Q: The target is eukaryotic translation initiation factor 4E from Naegleria: MSNPTDTENHTTQSPWTLWYHSPRSKINEQNYKAFFTKVKTFNTVEDFWRLFNNVRSPSCLPIGTTYYLMRDGIKPEWEDPQCINGGEMVFSFTKKSRQEADQWWLFSCIMCIGENFIGLGNNICGCIVANRKSMIRISFWLATDEEEYVKRLEDQCKSVFEILSAGSTLFKFDFRSFRANLSKIQDHKE

The starting nanobody, numbered sequentially along its chain: QVQLVESGGGSVQAGGSLRLSCAASGSLSSTDPMGWYRQAPGKQRELVAAIVGRFFTNYADFVKGRFTISRDNAKNTVYLQMNSLKPEDTAVYYCKANKLSASPEKESQKYWGQGTQVTVSS

Predicted structure:
Amino acid sequence: MSNPTDTENHTTQSPWTLWYHSPRSKINEQNYKAFFTKVKTFNTVEDFWRLFNNVRSPSCLPIGTTYYLMRDGIKPEWEDPQCINGGEMVFSFTKKSRQEADQWWLFSCIMCIGENFIGLGNNICGCIVANRKSMIRISFWLATDEEEYVKRLEDQCKSVFEILSAGSTLFKFDFRSFRANLSKIQDHKE
Amino acid sequence: QVQLVESGGGSVQAGGSLRLSCAASGSLSSTDPMGWYRQAPGKQRELVAAIVGRFFTNYADFVKGRFTISRDNAKNTVYLQMNSLKPEDTAVYYCKANKLSASPEKESQKYWGQGTQVTVSS
């Protein structure tokens, strides 16, 4: 079955960029650009694995650190025009669930770069993992906030993860529309 | 409706190899995750290997590089190549598929095969 010449790179549907944000011990007037580091843009599955195997897992990062895996051309900020009218689906893991969080992060990356959702991939802007004091949060950022879309995404995520993790673990998720952030900005100007 | 039919089980001496096949009838796509599970007598069913698409795989720790999962989407079939078999690999091996739903009103469907016996003699 194997082809001895099957050594070709496997191109992703679109390029992806890994971003890294690490908190600084002090905040000053010129820290904004230092908050984000573009680690690498890649467009092959092989380069994804090369990158993934050479960065630290989310659970081993300093608290406050965030990885953003974004479709190339989308900035790692919710205000990006491709995200601003959408939202995020957030999965939260306690620190007792570090292995599950790291597996879920890998799963999220794979589903993005492989376009492995049925009928949903064109609204996936990226996936994000944030290591925080009490929890690890993993999100999909979406171009849409339609409830039916979110329900399909949740079902597909749980179904794929169930097989990949050998577990039937119920994960609590939240959905947060980025439009709610716009409303708060408008209220603040009053 | 999806049906999963396993084949390729049997008896083999320790150190030997077997190749299991799981043929799916009905409509599965390469995005529908599939996996191999096993259950030894008196034990809980456990994951052996899982695959999404052609390239995204996960293996149980006990596999230790001895088994390889692969998928032929044209034949709608998933394989488990088992090498360096040990007596502790003796179990019934089950194929599983989760058919993802494109409908917001219907959850993804789970399908199991009937199982195939693998027996590894000392």

Where do they meet?

A: Mainly on target helices carrying hydrophobic Ile110, Val160, Ile163 and Leu164 and acidic Asp155 and Glu162, plus the loop around Asn116. All structures and binding effects here are computed predictions, not measurements.

Q: Take Thr31Lys + Lys110Arg. The nanobody's Thr31, in CDR1, rests on target Asn116 and Ile118; Lys110, in CDR3, salt-bridges target Glu162. Favourable or unfavourable?

A: Predicted favourable, and this variant becomes the current lead. Lys31 hydrogen-bonds to the target backbone at Glu115 and Phe117, while Arg110 keeps the bridge. Lysine's reach probably helps, though the substitutions share the credit.

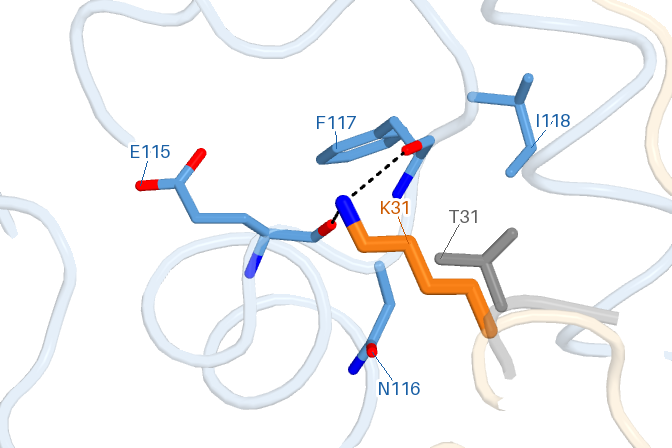
Thr31Lys beside target Glu115 to Ile118, with the old side chain gray, the new orange and target residues blue. Here and below, any dashes link polar atoms that lie close in one sampled model; some don't hold up in repeat predictions, and the text doesn't count them.

Q: What happens with Met34Ser + Arg54His? Met34 grazes target Ile163, and Arg54, in CDR2, has no steady partner.

A: Predicted binding stays put, and so does the lead. Neither position gains a contact, which suggests both are peripheral.

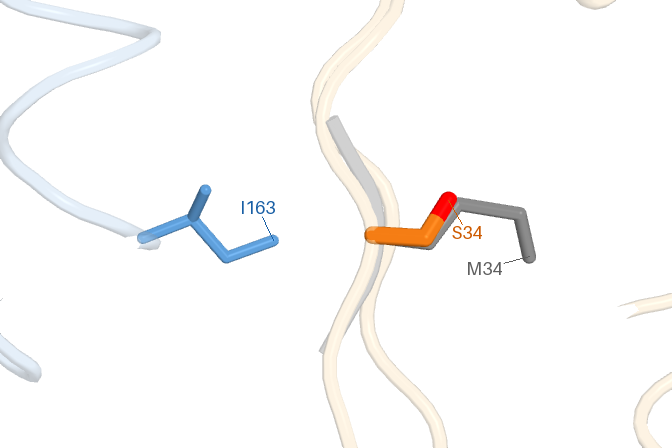
Met34Ser near target Ile163.

Q: What does Gly35Lys + Ala102His do to the interaction? Gly35 brushes target Ile163; Ala102, in CDR3, brushes target Ile118 and Arg152.

A: It is predicted to loosen greatly, with no reliable pose. Either larger side chain may lack room.

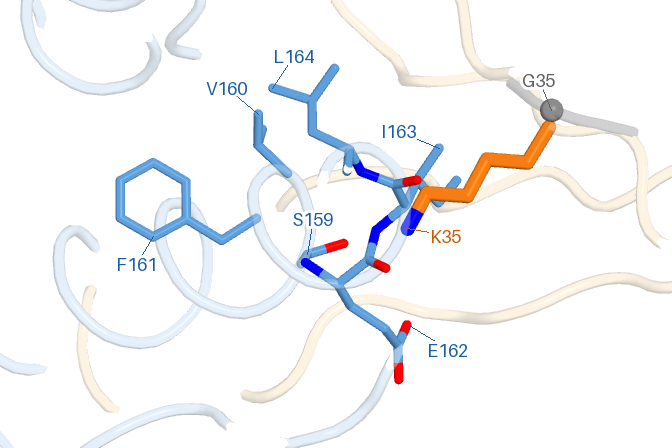
Gly35Lys laid onto the earlier design's pose, near target Ser159 to Leu164.

Q: Should Arg54Gln + Asn98Leu go into affinity maturation? Arg54 is unengaged; Asn98, in CDR3, hydrogen-bonds to target Ser159 and Glu162 and lies against Ile163.

A: No; it is predicted to undermine binding. Gln54 stays unengaged. Leu98 packs on target Ser159, Val160 and Ile163, but its side chain cannot hydrogen-bond, the likely cost.

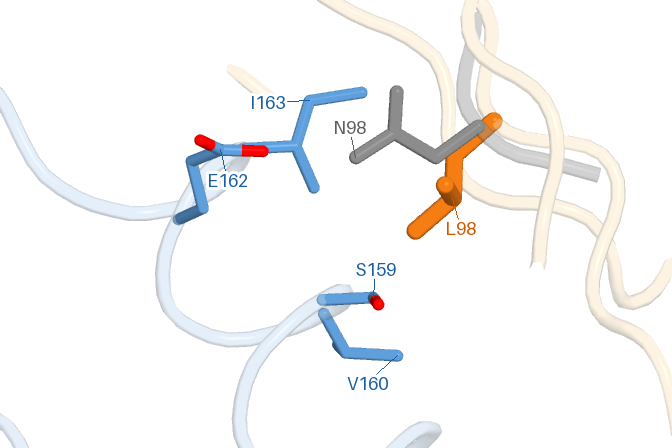
Asn98Leu with target Ser159, Val160, Glu162 and Ile163.

Q: Is Ser103Ala + Lys106Glu favourable? In CDR3, Ser103 skims target Arg152 and Lys106 has no lasting contact.

A: It looks neutral in the model, so the lead stands. Ala103 still skims Arg152 and Glu106 only grazes target Asp155, apparently too little to matter.

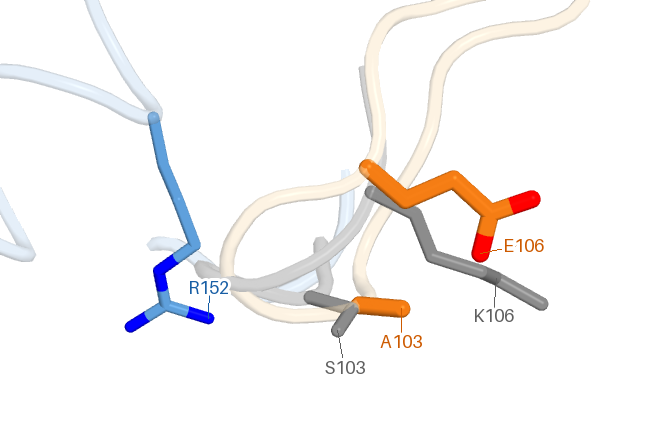
Ser103Ala + Lys106Glu near target Arg152.

Q: And Asn98Leu + Ser103Asn, replacing that same hydrogen-bonding asparagine and the serine by target Arg152?

A: Predicted binding decreases sharply. Leu98 again loses the hydrogen bonds, Asn103 adds little, and the nanobody's Pro33 slips off target Val160. Both Leu98 variants point toward keeping asparagine, though the contacts don't clearly explain the steeper drop.

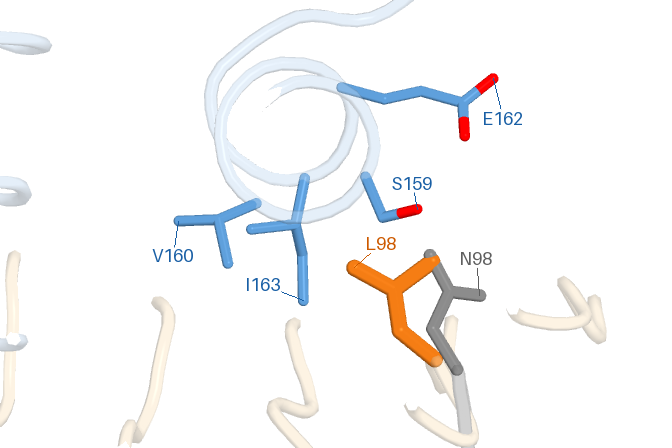
Asn98Leu beside target Ser159, Glu162 and Ile163.

Q: What does Lys31Asp + Gly53Ile do? Lys31 bonds to the target's loop backbone; Gly53, in CDR2, just reaches target Asn116.

A: It loosens the modelled interaction. Ile53 gains packing on target Ile110, Met111 and Asn116, but Asp31 loses the hydrogen bonds, and the nanobody's Ala50 leaves target Ile163 and Leu164. Aspartate is probably ill-suited to backbone carbonyls, and isoleucine may displace its neighbours.

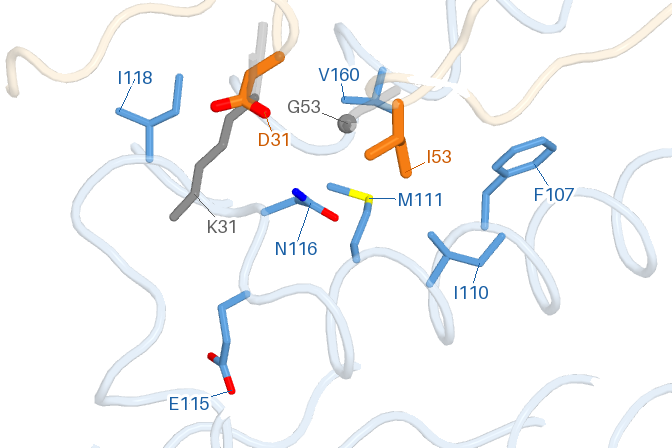
Lys31Asp + Gly53Ile with target Ile110, Met111, Glu115, Asn116 and Ile118.

Q: Is Pro33Glu + Lys106Ser worth including? Pro33, in CDR1, sits on target Val160 and Ile163; Lys106 is free.

A: No; predicted binding falls steeply, and no dependable pose emerges. Position 106 tolerated an earlier change, so the likelier cause is a charge on that hydrophobic patch.

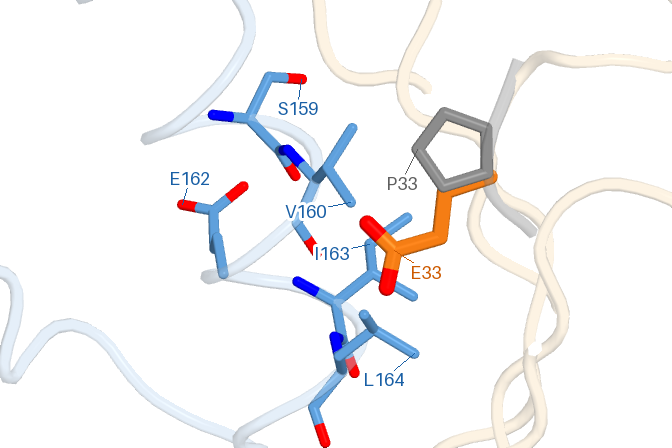
Pro33Glu laid onto the earlier design's pose, near target Val160 and Ile163.

Q: Is Gly53Val + Arg110Lys favourable? Gly53 grazes target Asn116, and Arg110 pairs with target Glu162.

A: Unfavourable, by prediction. Lys110 keeps the salt bridge and Val53 gains nothing, while the nanobody's Phe55 and Phe56 shift contacts. Branching at 53 may disturb CDR2, although losing arginine could also matter.

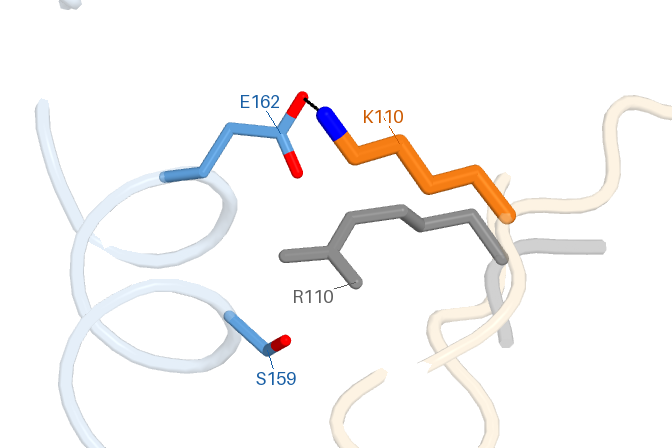
Arg110Lys beside target Ser159 and Glu162.

Q: What happens with Phe56Tyr + Leu100Tyr? Phe56, in CDR2, lies against target Val45, Trp49, Ile110 and Ile113; Leu100, in CDR3, against target Ile118, Gln156 and Val160.

A: Expected binding drops heavily, and the pose becomes uncertain. Both sites are largely nonpolar, so a hydroxyl or extra bulk may fit poorly at either.

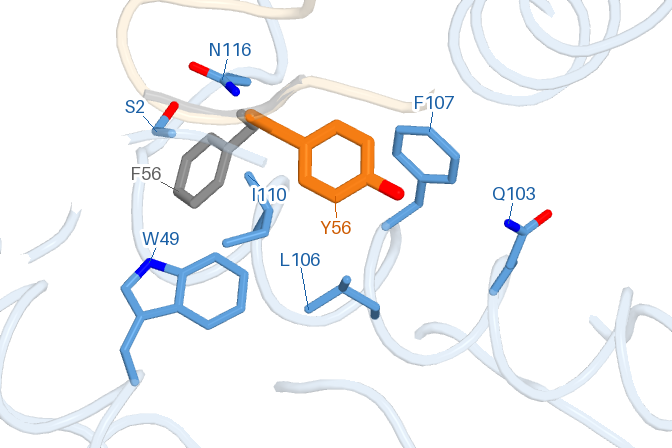
Phe56Tyr near target Trp49, Leu106, Phe107 and Ile110.

Q: What does Val52Leu + Glu107Lys do? Val52, in CDR2, touches target Asn116, Val160 and Leu164; Glu107, in CDR3, lies near target Asp155.

A: It tightens the predicted interaction, and this variant becomes the current lead. Leu52 keeps the same partners, and Lys107 packs on Asp155. Relief of like-charge repulsion is a plausible reason, perhaps with fuller packing from leucine.

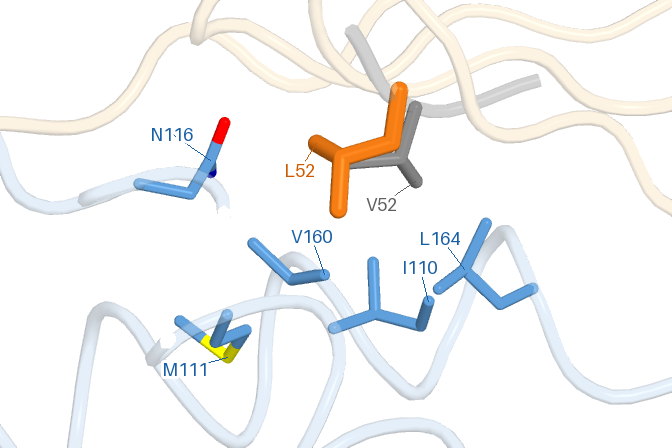
Val52Leu among target Asn116, Val160 and Leu164.

Q: Should Met34Trp + Phe56Met go forward? Met34 brushes target Ile163; Phe56 now contacts target Trp49, Leu106, Phe107, Ile110 and Leu164.

A: No; it seems to weaken modelled binding. Trp34 remains marginal, and Met56 loses Trp49 and Leu164, probably filling the pocket less well than a ring.

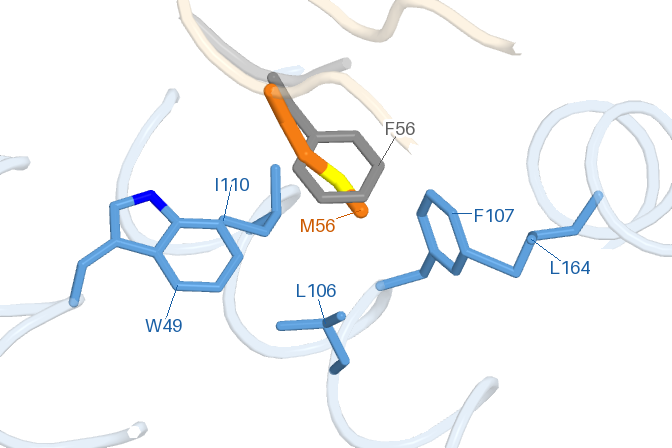
Phe56Met with target Trp49, Leu106, Phe107, Ile110 and Leu164.

Q: Is Pro33Gly + Ser108Tyr favourable? Pro33 covers target Val160 and Ile163; Ser108, in CDR3, hydrogen-bonds to target Asp155 through backbone and side chain.

A: Strongly unfavourable in the prediction. Tyr108 trades the side-chain bond for one to target Glu162 and adds packing, but Gly33 hardly reaches Ile163, and the nanobody's Leu100 leaves Val160. Uncovering that patch may outweigh the gains.

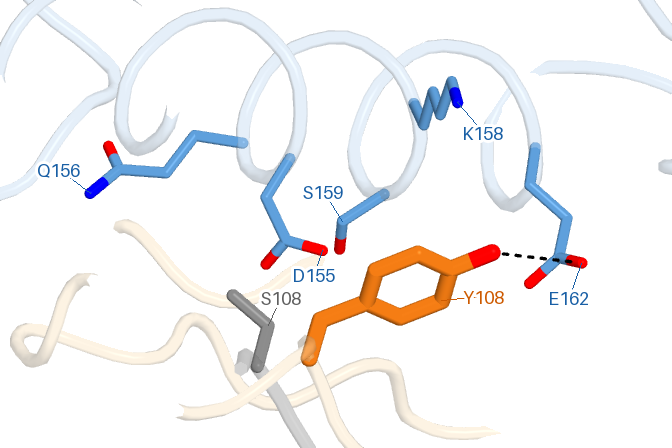
Ser108Tyr along target Asp155, Lys158, Ser159 and Glu162.

Q: What happens with Phe55Trp + Pro104Val? Phe55, in CDR2, meets target His10, Val45, Ile110, Ile113 and Gly114; Pro104, in CDR3, meets target Glu148.

A: Computed binding holds steady, and the lead is unchanged. Trp55 keeps all but Gly114, and Val104 adds target Arg152. Another large aromatic seems to serve at 55.

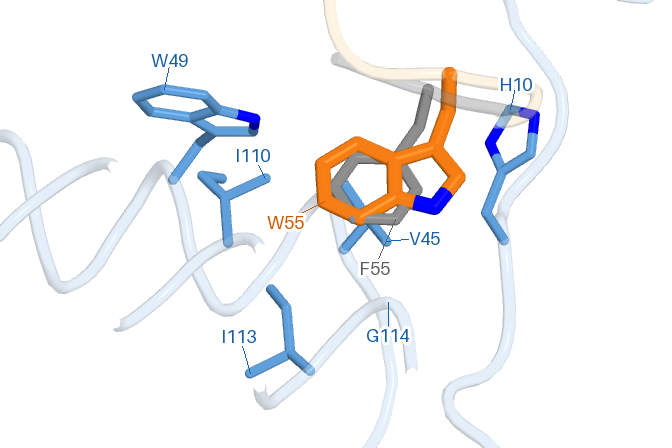
Phe55Trp with target His10, Val45, Ile110 and Ile113.

Q: What does Phe55Arg + Phe56Trp do, replacing both rings that flank target Ile110?

A: The predicted interaction loosens. Trp56 keeps its partners. Arg55 salt-bridges target Asp6 and hydrogen-bonds to His10, but abandons Val45, Ile110 and Ile113, and those polar gains probably cannot repay the lost packing.

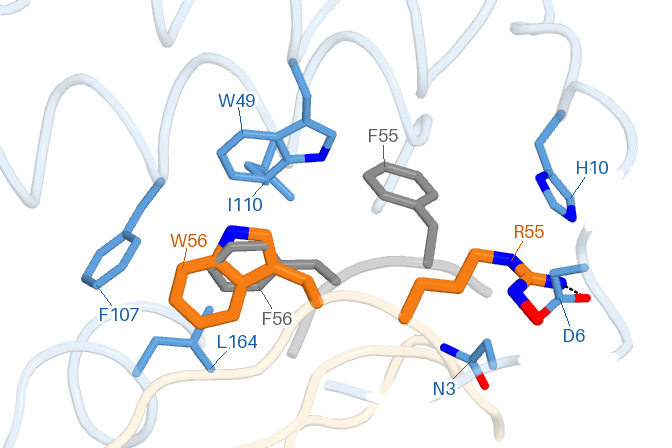
Phe55Arg + Phe56Trp with target Asp6, His10, Trp49, Phe107 and Ile110.

Q: Does Phe55His + Asn58Tyr belong in the maturation round? Phe55 covers that hydrophobic surface; Asn58, in CDR2, hydrogen-bonds to the backbone of target Leu164.

A: No; it is expected to reduce binding. His55 retains only target His10. Tyr58 bonds to target Gln103 and packs on Leu106, Phe107 and Leu164, but loses the backbone bond. Either loss could be responsible.

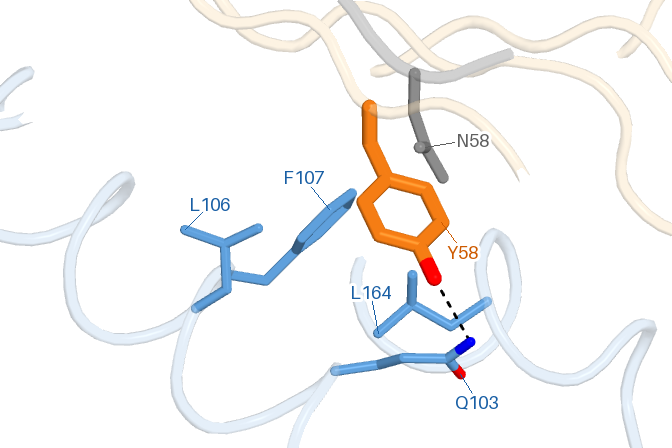
Asn58Tyr with target Gln103, Leu106, Phe107 and Leu164.

Q: Is Lys31Ile + Arg54Gln favourable? Lys31 hydrogen-bonds to target Glu115, Asn116 and Phe117; Arg54 grazes target His10.

A: Predicted unfavourable. Ile31 packs on target Asn116 to Ile118 without hydrogen bonds, and Gln54 has no steady partner. As with aspartate at 31, the missing bonds are the likely cost.

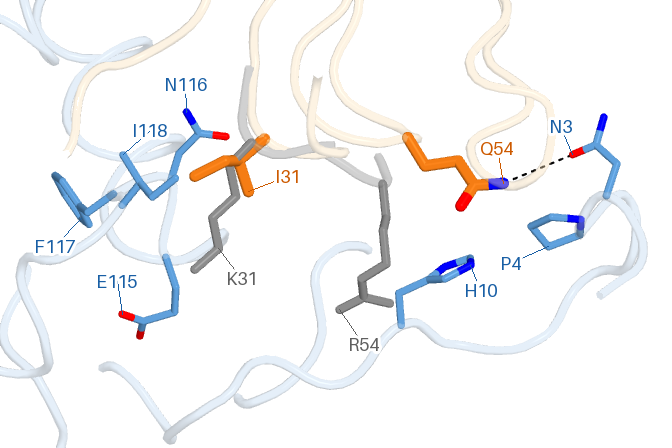
Lys31Ile + Arg54Gln with target His10 and Glu115 to Ile118.

Q: Which design is best overall?

A: The one carrying Thr31Lys + Val52Leu + Glu107Lys + Lys110Arg, predicted to bind far better than the start, with a confidently modelled interface: QVQLVESGGGSVQAGGSLRLSCAASGSLSSKDPMGWYRQAPGKQRELVAAILGRFFTNYADFVKGRFTISRDNAKNTVYLQMNSLKPEDTAVYYCKANKLSASPEKKSQRYWGQGTQVTVSS

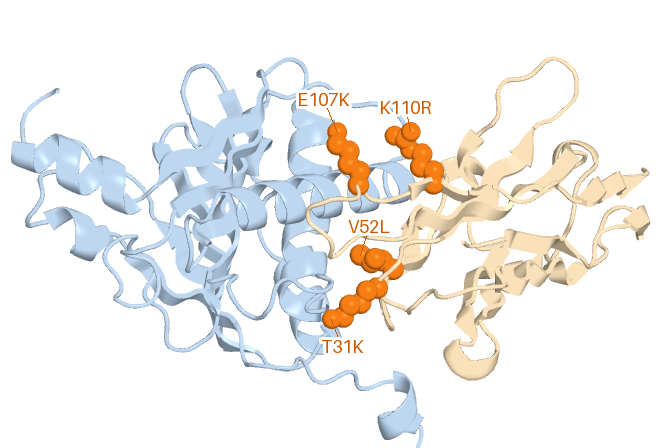
The final complex, with the target pale blue, the nanobody pale orange and side chains that differ from the start as orange spheres.

Q: What does this target want from a binder?

A: The predictions favour nonpolar cover for its hydrophobic surface: the nanobody's Pro33, Leu52 and Leu100 around target Val160, and large aromatics at 55 and 56 around target Ile110. They also favour well-placed hydrogen bonds, from Lys31 to the target's loop backbone, Asn58 to Leu164, Asn98 to Ser159 and Glu162, and Ser108 to Asp155. The target's acids suit positive partners, with Lys107 by Asp155 and Lys96 and Arg110 by Glu162.

Substitutions came in pairs, so individual effects remain inferences. Still, the predictions argue against bulk at 35, 53 and 100, charged or small polar residues on the hydrophobic patches, and trading hydrogen bonds at 31 or 98 for packing alone.